Researcher: The target is an RCK C-terminal domain-containing protein from Bacillota, possibly just one domain of it, and the binder is a nanobody.

Target sequence: MEDIRDCKGRLACKGNATTGFIEIAYKRCKTSTQIPIGGRLKIERDDVVTIVLRPNNSTFHVESHVQAA

Starting nanobody: EVQLVESGGGVVQPGGSLRLSCAASGFTFSTYDMYWYRQAAGIERELIASIQTDGSAAYVDSVKGRFTISRDNSENTMYLQMNSLRAEDTGLYYCAAHPASSHHLNYLKYWGQGTLVTVSS

In silico complex, binder last:
């Protein structure tokens, strides 16, 4: 499991690119899912959007930005 | 100057085949992971296939078994063999590149201009 961080350096989720397993923990909630190759997950926390894409079995591609109003 | 130039697009009947090429220049091709994306009208670009520097390929389910991605590092070229084409495969096909020494918070670094594939009956 690798740490995936948003554009503010906060932990957005943890993931395993080999399996596609993603875990999101926020306060007392823990959410898990598995995404396929080409799958995308959008994580919104406060004003920050983070998009996690699984392009292969080795890496995640991560985009993150602060939402404009 | 980095360039990615797609070619091989055209009009084909359902069930037909096309072979796309992506010619790369301006970077060390053998150290980059390569990607094919496609974009249908009114839809965001979607990843369809990827190939790592060692030739390891991955495909989205909708093209698995029909498309084959490959690369020739001596020719600085990536290919996409598309078989059993369907109407839903119609779109603009882009190649993209990113250094294989990838990091989190990474965006695809380079994009081509696209080659049009039309599958029509």
């Amino acid at each position: 499991m690798e740490d995936i961080r948003d554009c503010k350096g906060r932990l957005a989720c943890k993931g395993n690119a080999t399996t596609g397993f993603i875990e999101i923990a926020y306060k007392r909630c823990k959410t898990s899912t598995q995404i396929p190759i080409g799958g995308r997950l959008k994580i919104e926390r406060d004003d920050v959007v983070t998009i996690v894409l699984r392009p292969n079995n080795s890496t995640f591609h991560v985009e993150s930005h602060v939402q404009a109003a | 100057e980095v360039q990615l130039v797609e070619s091989g697009g055209g009009v084909v009947q359902p069930g037909g085949s096309l072979r796309l090429s992506c010619a790369a220049s301006g970077f060390t091709f053998s150290t980059y992971d390569m990607y094919w994306y496609r974009q249908a009208a009114g839809i965001e670009r979607e990843l369809i296939a990827s190939i790592q520097t060692d030739g390891s390929a991955a495909y989205v389910d909708s093209v698995k078994g029909r498309f084959t991605i490959s690369r020739d590092n001596s020719e600085n070229t990536m290919y996409l063999q598309m078989n059993s084409l369907r109407a839903e495969d119609t779109g603009l096909y882009y190649c993209a590149a990113h250094p294989a020494s990838s990091h989190h918070l990474n965006y695809l670094k380079y994009w081509g201009q696209g080659t049009l594939v039309t599958v029509s009956s």

Where do they meet?

Modeller: The site centres on the target strand from His61 to Ser64 and the preceding loop, Pro55 to Thr59, with Ile37 nearby. Binder CDR3 lies against the strand, CDR2 meets the loop, and Tyr35 in CDR1 touches both. Numbering is sequential along each chain, without an antibody scheme. All structures and effects on binding here are computed, not measured.

Researcher: The first trial is Q52S/N106F. Gln52 in CDR2 touches target Asn56 and hydrogen-bonds to Ser58, while Asn106 in CDR3 pairs backbone to backbone with target Val62. What happens?

Modeller: The pair is predicted to be strongly deleterious, and the nanobody cannot be placed reliably. Serine may be too short to reach the loop, or phenylalanine may fit poorly beside the strand.

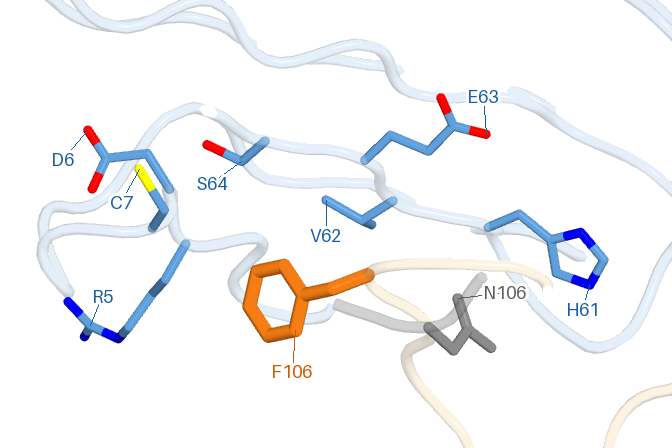
N106F is shown near target Val62, Glu63 and Ser64, with the old side chain gray, the new one orange and target residues blue. Only one of the repeated predictions is pictured each time, with dashes for its possible hydrogen bonds; a bond that most other predictions lack is treated as absent in the text.

Researcher: What about Y59R/S102D? Tyr59 in CDR2 grazes target Ile37, and Ser102 in CDR3 has no lasting contact.

Modeller: This is predicted to be highly deleterious, leaving no dependable pose. Such sparse original contacts do not explain the loss.

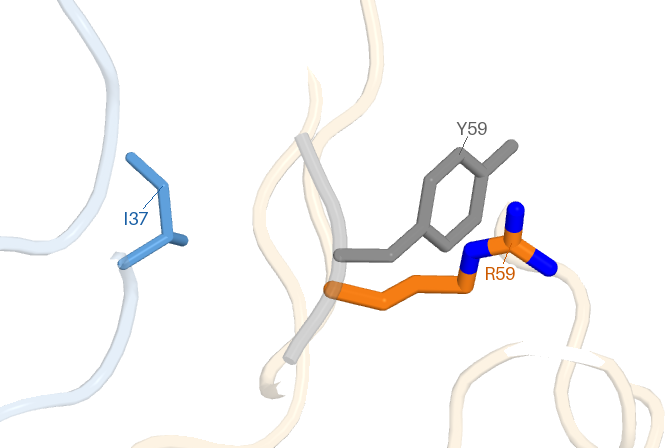
Y59R is shown with target Ile37.

Researcher: S102Y/Y107R changes that same serine along with CDR3's Tyr107, which rests against target Glu63. How does it fare?

Modeller: It is predicted to be neutral, so the starting design remains the parent sequence, the best so far. Binder Tyr102 finds no steady partner, and Arg107 only brushes target Glu63. Opposite charges evidently do not guarantee a salt bridge.

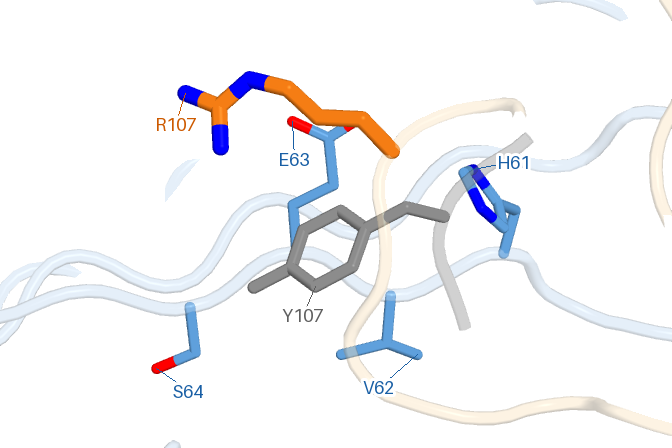
Y107R appears beside target His61 to Ser64.

Researcher: L105V/L108I alters two CDR3 leucines: Leu105 lies against target Ser64, and Leu108 against target His61. What is the effect?

Modeller: The combination is predicted to be deleterious, with an uncertain pose. Both replacements stay hydrophobic but branch closer to the backbone, which could disturb the loop's fit at either position.

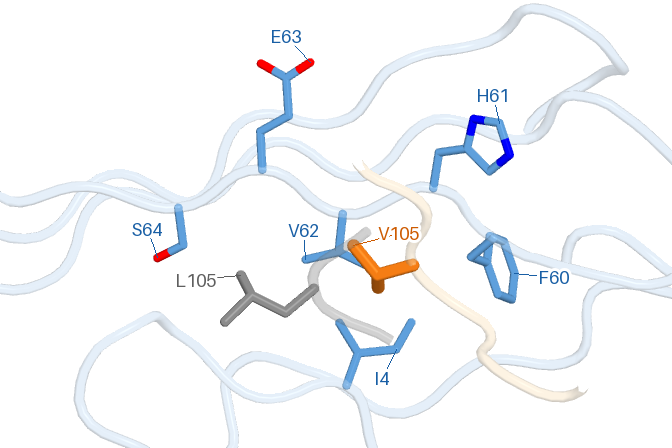
L105V is overlaid on the parent's pose near target Val62 to Ser64.

Researcher: And N106Q/Y107R? Binder Asn106 has the backbone bond to target Val62, and Tyr107 the contact with target Glu63.

Modeller: These are predicted to be neutral and are not kept. Binder Gln106 lightly touches target Glu63 and Ser64 without that bond, and Arg107 has no persistent contact. The thinner contacts do not explain the tolerance, though glutamine does preserve an amide side chain.

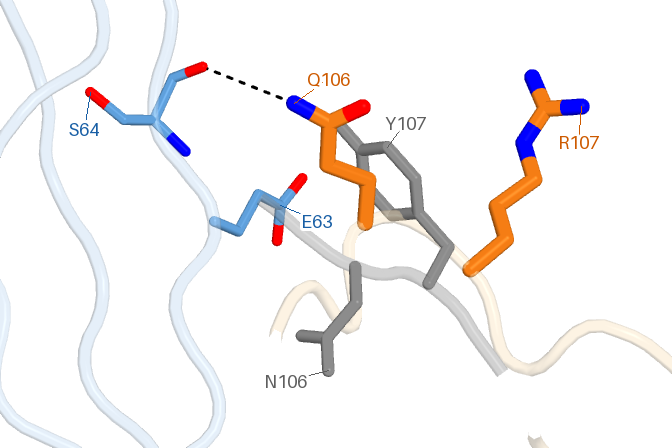
N106Q/Y107R is shown by target Glu63 and Ser64, with the old binder overlaid on the new pose.

Researcher: Next is L105V/K109L, in CDR3. Binder Leu105 meets target Ser64, while Lys109 has no regular partner.

Modeller: That is predicted to be strongly beneficial, and it becomes the parent sequence. Binder Val105 sits against both target Val62 and Ser64, and Leu109 grazes target His61. Compact valine may nestle better against the strand, and losing lysine's charge may help too. Neither mutation is isolated, but the earlier L105V/L108I loss now points toward L108I, unless valine needs Leu109 alongside it.

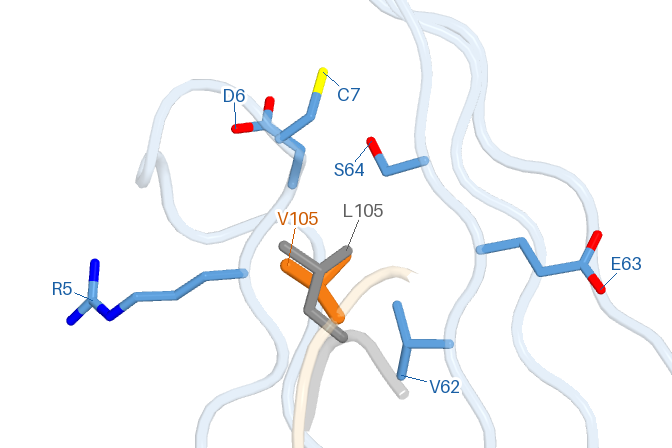
L105V is shown with target Val62, Glu63 and Ser64.

Researcher: From there, what does Q52G/N106Y do? Binder Gln52 still meets target Asn56 and Ser58. Binder Asn106 now touches target Ser64 and bonds to its backbone as well as that of Val62.

Modeller: It is predicted to be severely deleterious, and no reliable complex emerges. Glycine removes the side chain that reaches the loop, while tyrosine puts a ring by the strand. As with Q52S/N106F, either could be responsible.

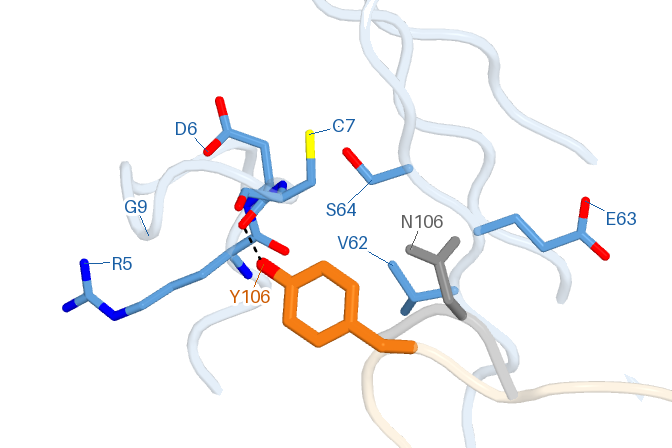
N106Y appears near target Arg5 to Cys7 and Val62 to Ser64.

Researcher: How about H103L/Y107L? In the parent sequence, CDR3's His103 rests on target Thr59, and Tyr107 on target His61 and Val62.

Modeller: This pair is predicted to be beneficial, and both mutations join the parent sequence. Binder Leu103 keeps the Thr59 contact, Leu107 only skims target His61 and Val62, and binder His98 gains a hydrogen bond to target His61. A smaller residue at 107 may let CDR3 settle so that this bond forms.

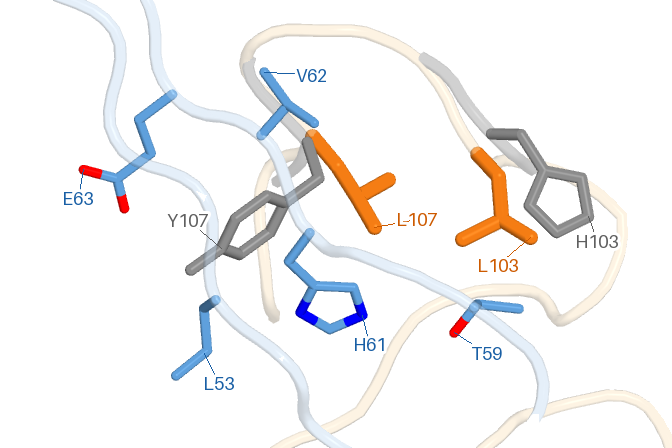
H103L/Y107L is shown with target Thr59, His61 and Val62.

Researcher: In S50Q/L109T, CDR2's Ser50 starts out hydrogen-bonded to the backbone of target Pro55, and binder Leu109 just reaches target His61. What follows?

Modeller: The change is predicted to be strongly deleterious, without a trustworthy pose. Glutamine may be too long for serine's close backbone bond, though a polar threonine at 109 could also contribute.

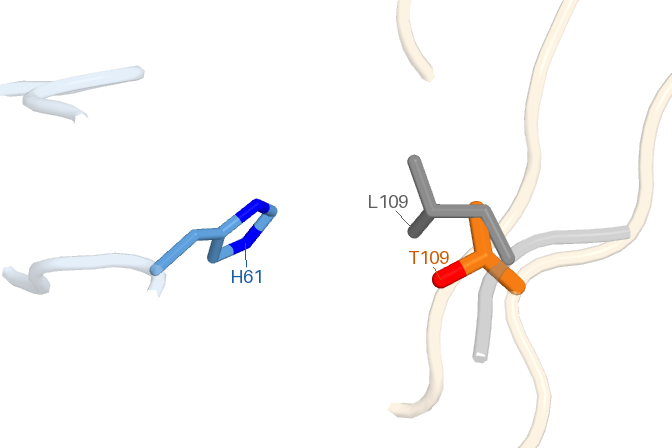
L109T is overlaid on the parent's pose beside target His61.

Researcher: A58S/L103H changes CDR2's Ala58, which touches target Ile37 and Asn56, and reverts binder Leu103, which touches target Thr59. Does it matter?

Modeller: The result is predicted to be neutral, and the parent sequence stays. Both new residues keep those contacts, so a small serine seems to fit at 58. Histidine's tolerated return hints that Y107L matters more in the earlier gain.

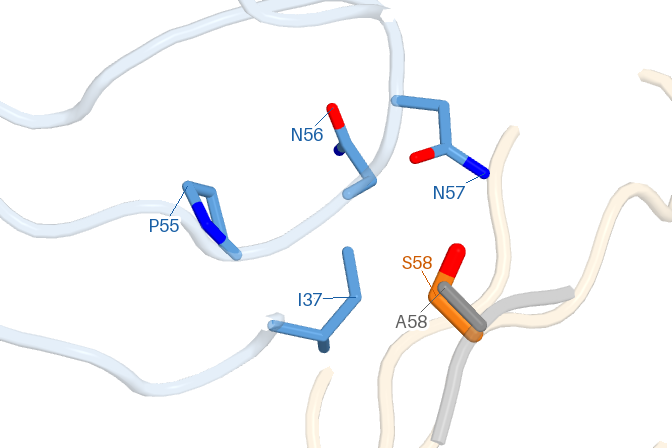
A58S is shown among target Ile37, Pro55, Asn56 and Asn57.

Researcher: What of Y35W/Y59F? Binder Tyr35 lies against target Pro55 and His61, hydrogen-bonding to the latter, and binder Tyr59 brushes target Ile37.

Modeller: Together they are predicted to be highly deleterious. Binder Trp35 touches target Leu53, Pro55 and His61 but lacks the hydrogen bond. Binder Phe59 still brushes Ile37, while Leu103 shifts from target Thr59 to Phe60. A broader ring may not repay the lost bond, although the missing hydroxyl at 59 could also matter.

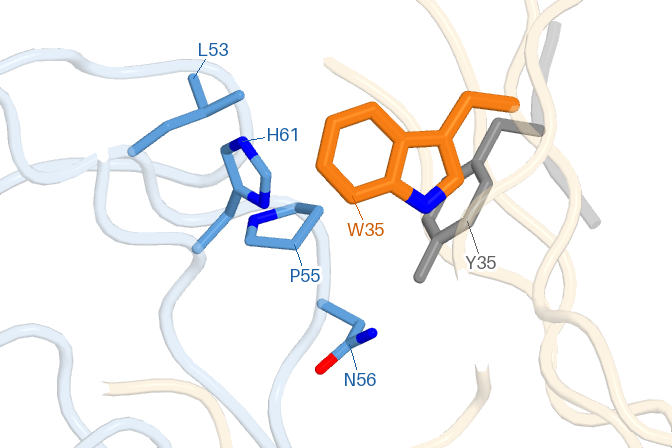
Y35W appears with target Leu53, Pro55 and His61.

Researcher: Then comes V105H/N106H. Binder Val105 contacts target Val62 and Ser64, while Asn106 bonds to both their backbones and leans on target Glu63.

Modeller: Two histidines here are predicted to be very deleterious, and the nanobody's placement becomes uncertain. Their rings may be too bulky for this close approach to the strand.

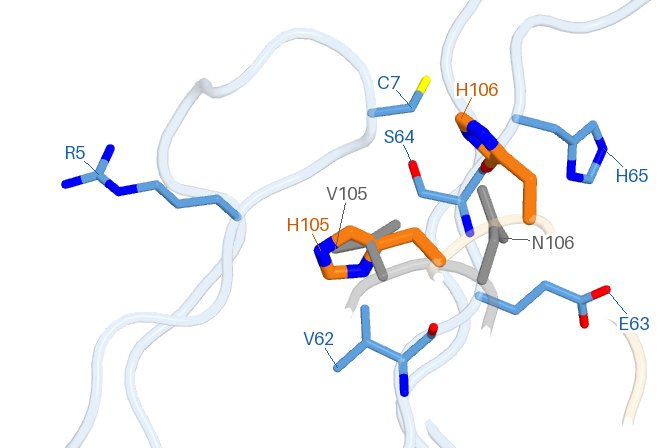
V105H/N106H is shown along target Val62 to His65.

Researcher: And N106E/L109I? It replaces the same asparagine along target Val62 to Ser64, plus the leucine grazing target His61.

Modeller: That trial is predicted to be strongly deleterious, with no settled pose. Glutamate's side chain cannot donate a hydrogen bond as an amide can, and target Glu63 may repel it. Isoleucine's share cannot be separated.

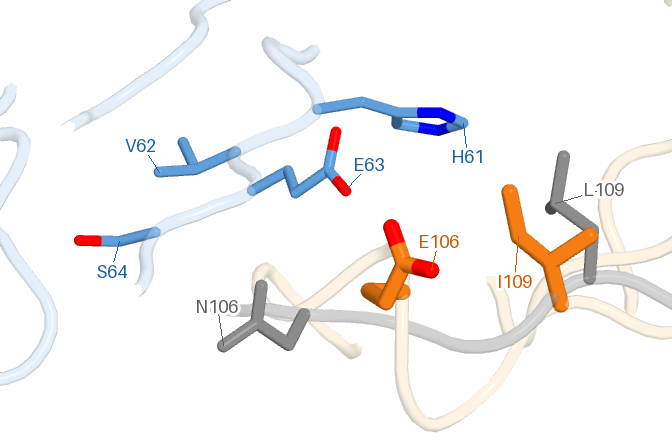
N106E/L109I appears beside target His61 to Ser64.

Researcher: L103H/N106Y changes binder Leu103, on target Thr59, and Asn106, with its backbone partners on the strand. How does it compare?

Modeller: It is predicted to be severely deleterious. Binder Tyr106 touches target Val62 and bonds to the backbone of target Arg5, giving up the strand bonds. Binder His103 skims target Glu2 and Thr59, and His104 picks up target Phe60. Meanwhile binder His98 loses its bond to target His61, and Val105 loses target Val62. Since L103H is tolerated alongside A58S, tyrosine is the likelier cause, perhaps by displacing CDR3.

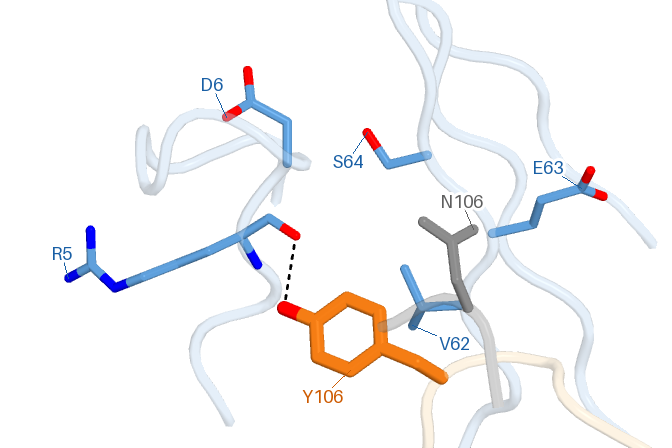
N106Y is shown with target Arg5, Asp6 and Val62 to Ser64.

Researcher: What happens with V105N/N106Y, where both original residues lie along target Val62 to Ser64?

Modeller: The effect is predicted to be highly deleterious. Binder Asn105 holds no steady contact, Tyr106 touches target Val62 and Glu63 without the backbone bonds, and binder His98 again loses its bond to target His61. Polar asparagine probably replaces valine's packing poorly, adding to any disruption from the ring.

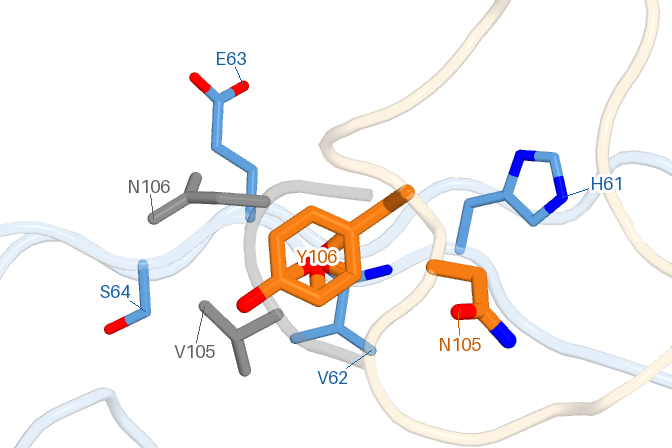
V105N/N106Y is shown near target His61 to Ser64, with the old binder overlaid on the new pose.

Researcher: S50Y/A58V is in CDR2, where Ser50 bonds to target Pro55's backbone and Ala58 sits against target Ile37 and Asn56. What is the prediction?

Modeller: The pair is predicted to be strongly deleterious, yielding no credible placement. Both side chains grow, so they may crowd the target loop, which would also fit the S50Q/L109T result.

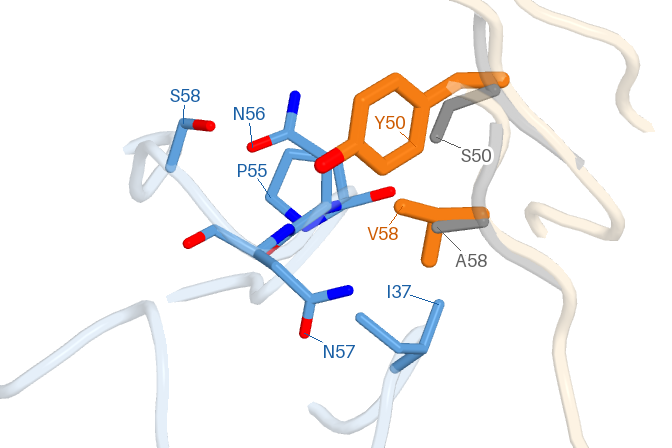
S50Y/A58V is overlaid on the parent's pose near target Ile37 and Pro55 to Ser58.

Researcher: How does V105I/L107F fare? Binder Val105 rests on target Val62 and Ser64, and Leu107 lightly meets target His61 and Val62.

Modeller: These mutations are predicted to be very deleterious. Binder Ile105 keeps target Ser64 but trades Val62 for Asp6, and Phe107 lies more fully against target His61 and Val62. However, binder His98 loses its bond to His61, and Leu103 leaves target Thr59. Extra bulk seems to gain local contact at the expense of the rest of CDR3.

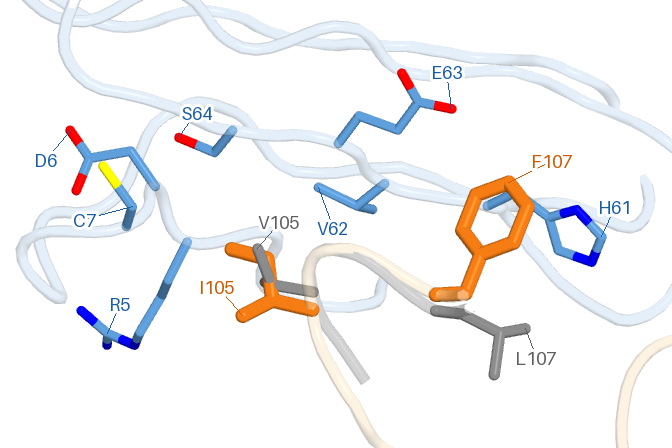
V105I/L107F appears with target Asp6, His61, Val62 and Ser64.

Researcher: And A58D/N106Y? Binder Ala58 touches target Ile37 and Asn56, and Asn106 bonds to the target strand.

Modeller: This is predicted to be strongly deleterious, and the pose is unresolved. A charge beside hydrophobic Ile37 may be costly, but every trial containing N106Y fares badly, so aspartate cannot be singled out.

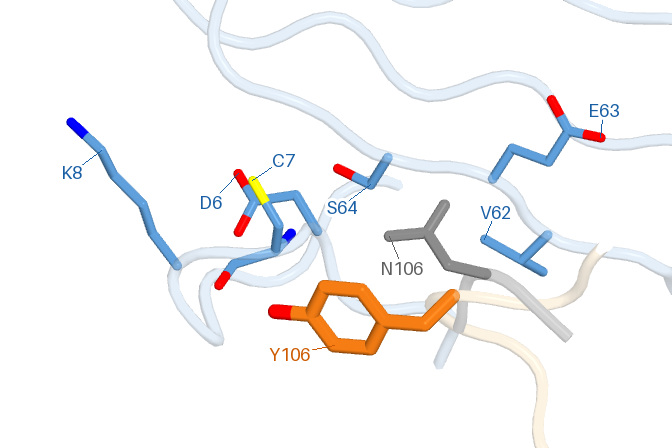
N106Y is shown near target Asp6 to Lys8 and Val62 to Ser64.

Researcher: Which design is best overall?

Modeller: The one carrying H103L/L105V/Y107L/K109L: EVQLVESGGGVVQPGGSLRLSCAASGFTFSTYDMYWYRQAAGIERELIASIQTDGSAAYVDSVKGRFTISRDNSENTMYLQMNSLRAEDTGLYYCAAHPASSLHVNLLLYWGQGTLVTVSS

Together these CDR3 mutations are predicted to be strongly beneficial relative to the start, and the interface is modelled with confidence.

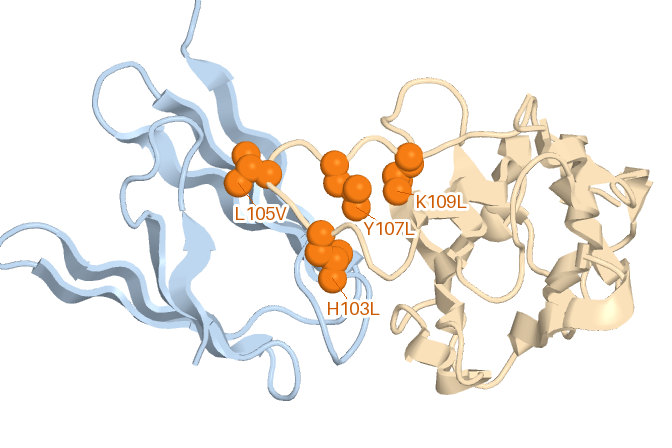
The final complex has the target in pale blue and the binder in pale orange, with side chains that differ from the start as orange spheres.

Researcher: So what does this target want from a binder?

Modeller: The predictions favor a CDR3 that fits closely along the target strand. That means compact, hydrophobic Val105 against target Val62 and Ser64, and Asn106 bonding to their backbones. They favor hydrogen bonds to target His61 from binder Tyr35 and His98, with leucines at 107 to 109. Leucine or histidine at 103 can cover target Thr59.

At the target loop, they favor small binder residues: Ser50 bonding to the backbone of target Pro55, and alanine or serine at 58 against target Ile37 and Asn56. The longer, polar Gln52 reaches target Ser58. In the binder framework, Leu47 touches target Pro55, Val60 touches target Ile37, and Glu44 forms a salt bridge with target Arg40, though no trial varies them.

The predictions disfavor rings or a negative charge at binder position 106, larger or polar replacements for Val105, bulk at 50 and 58, shortening Gln52, and replacing Tyr35 or Tyr59. Because every trial pairs two mutations, each of these single-position preferences remains an inference.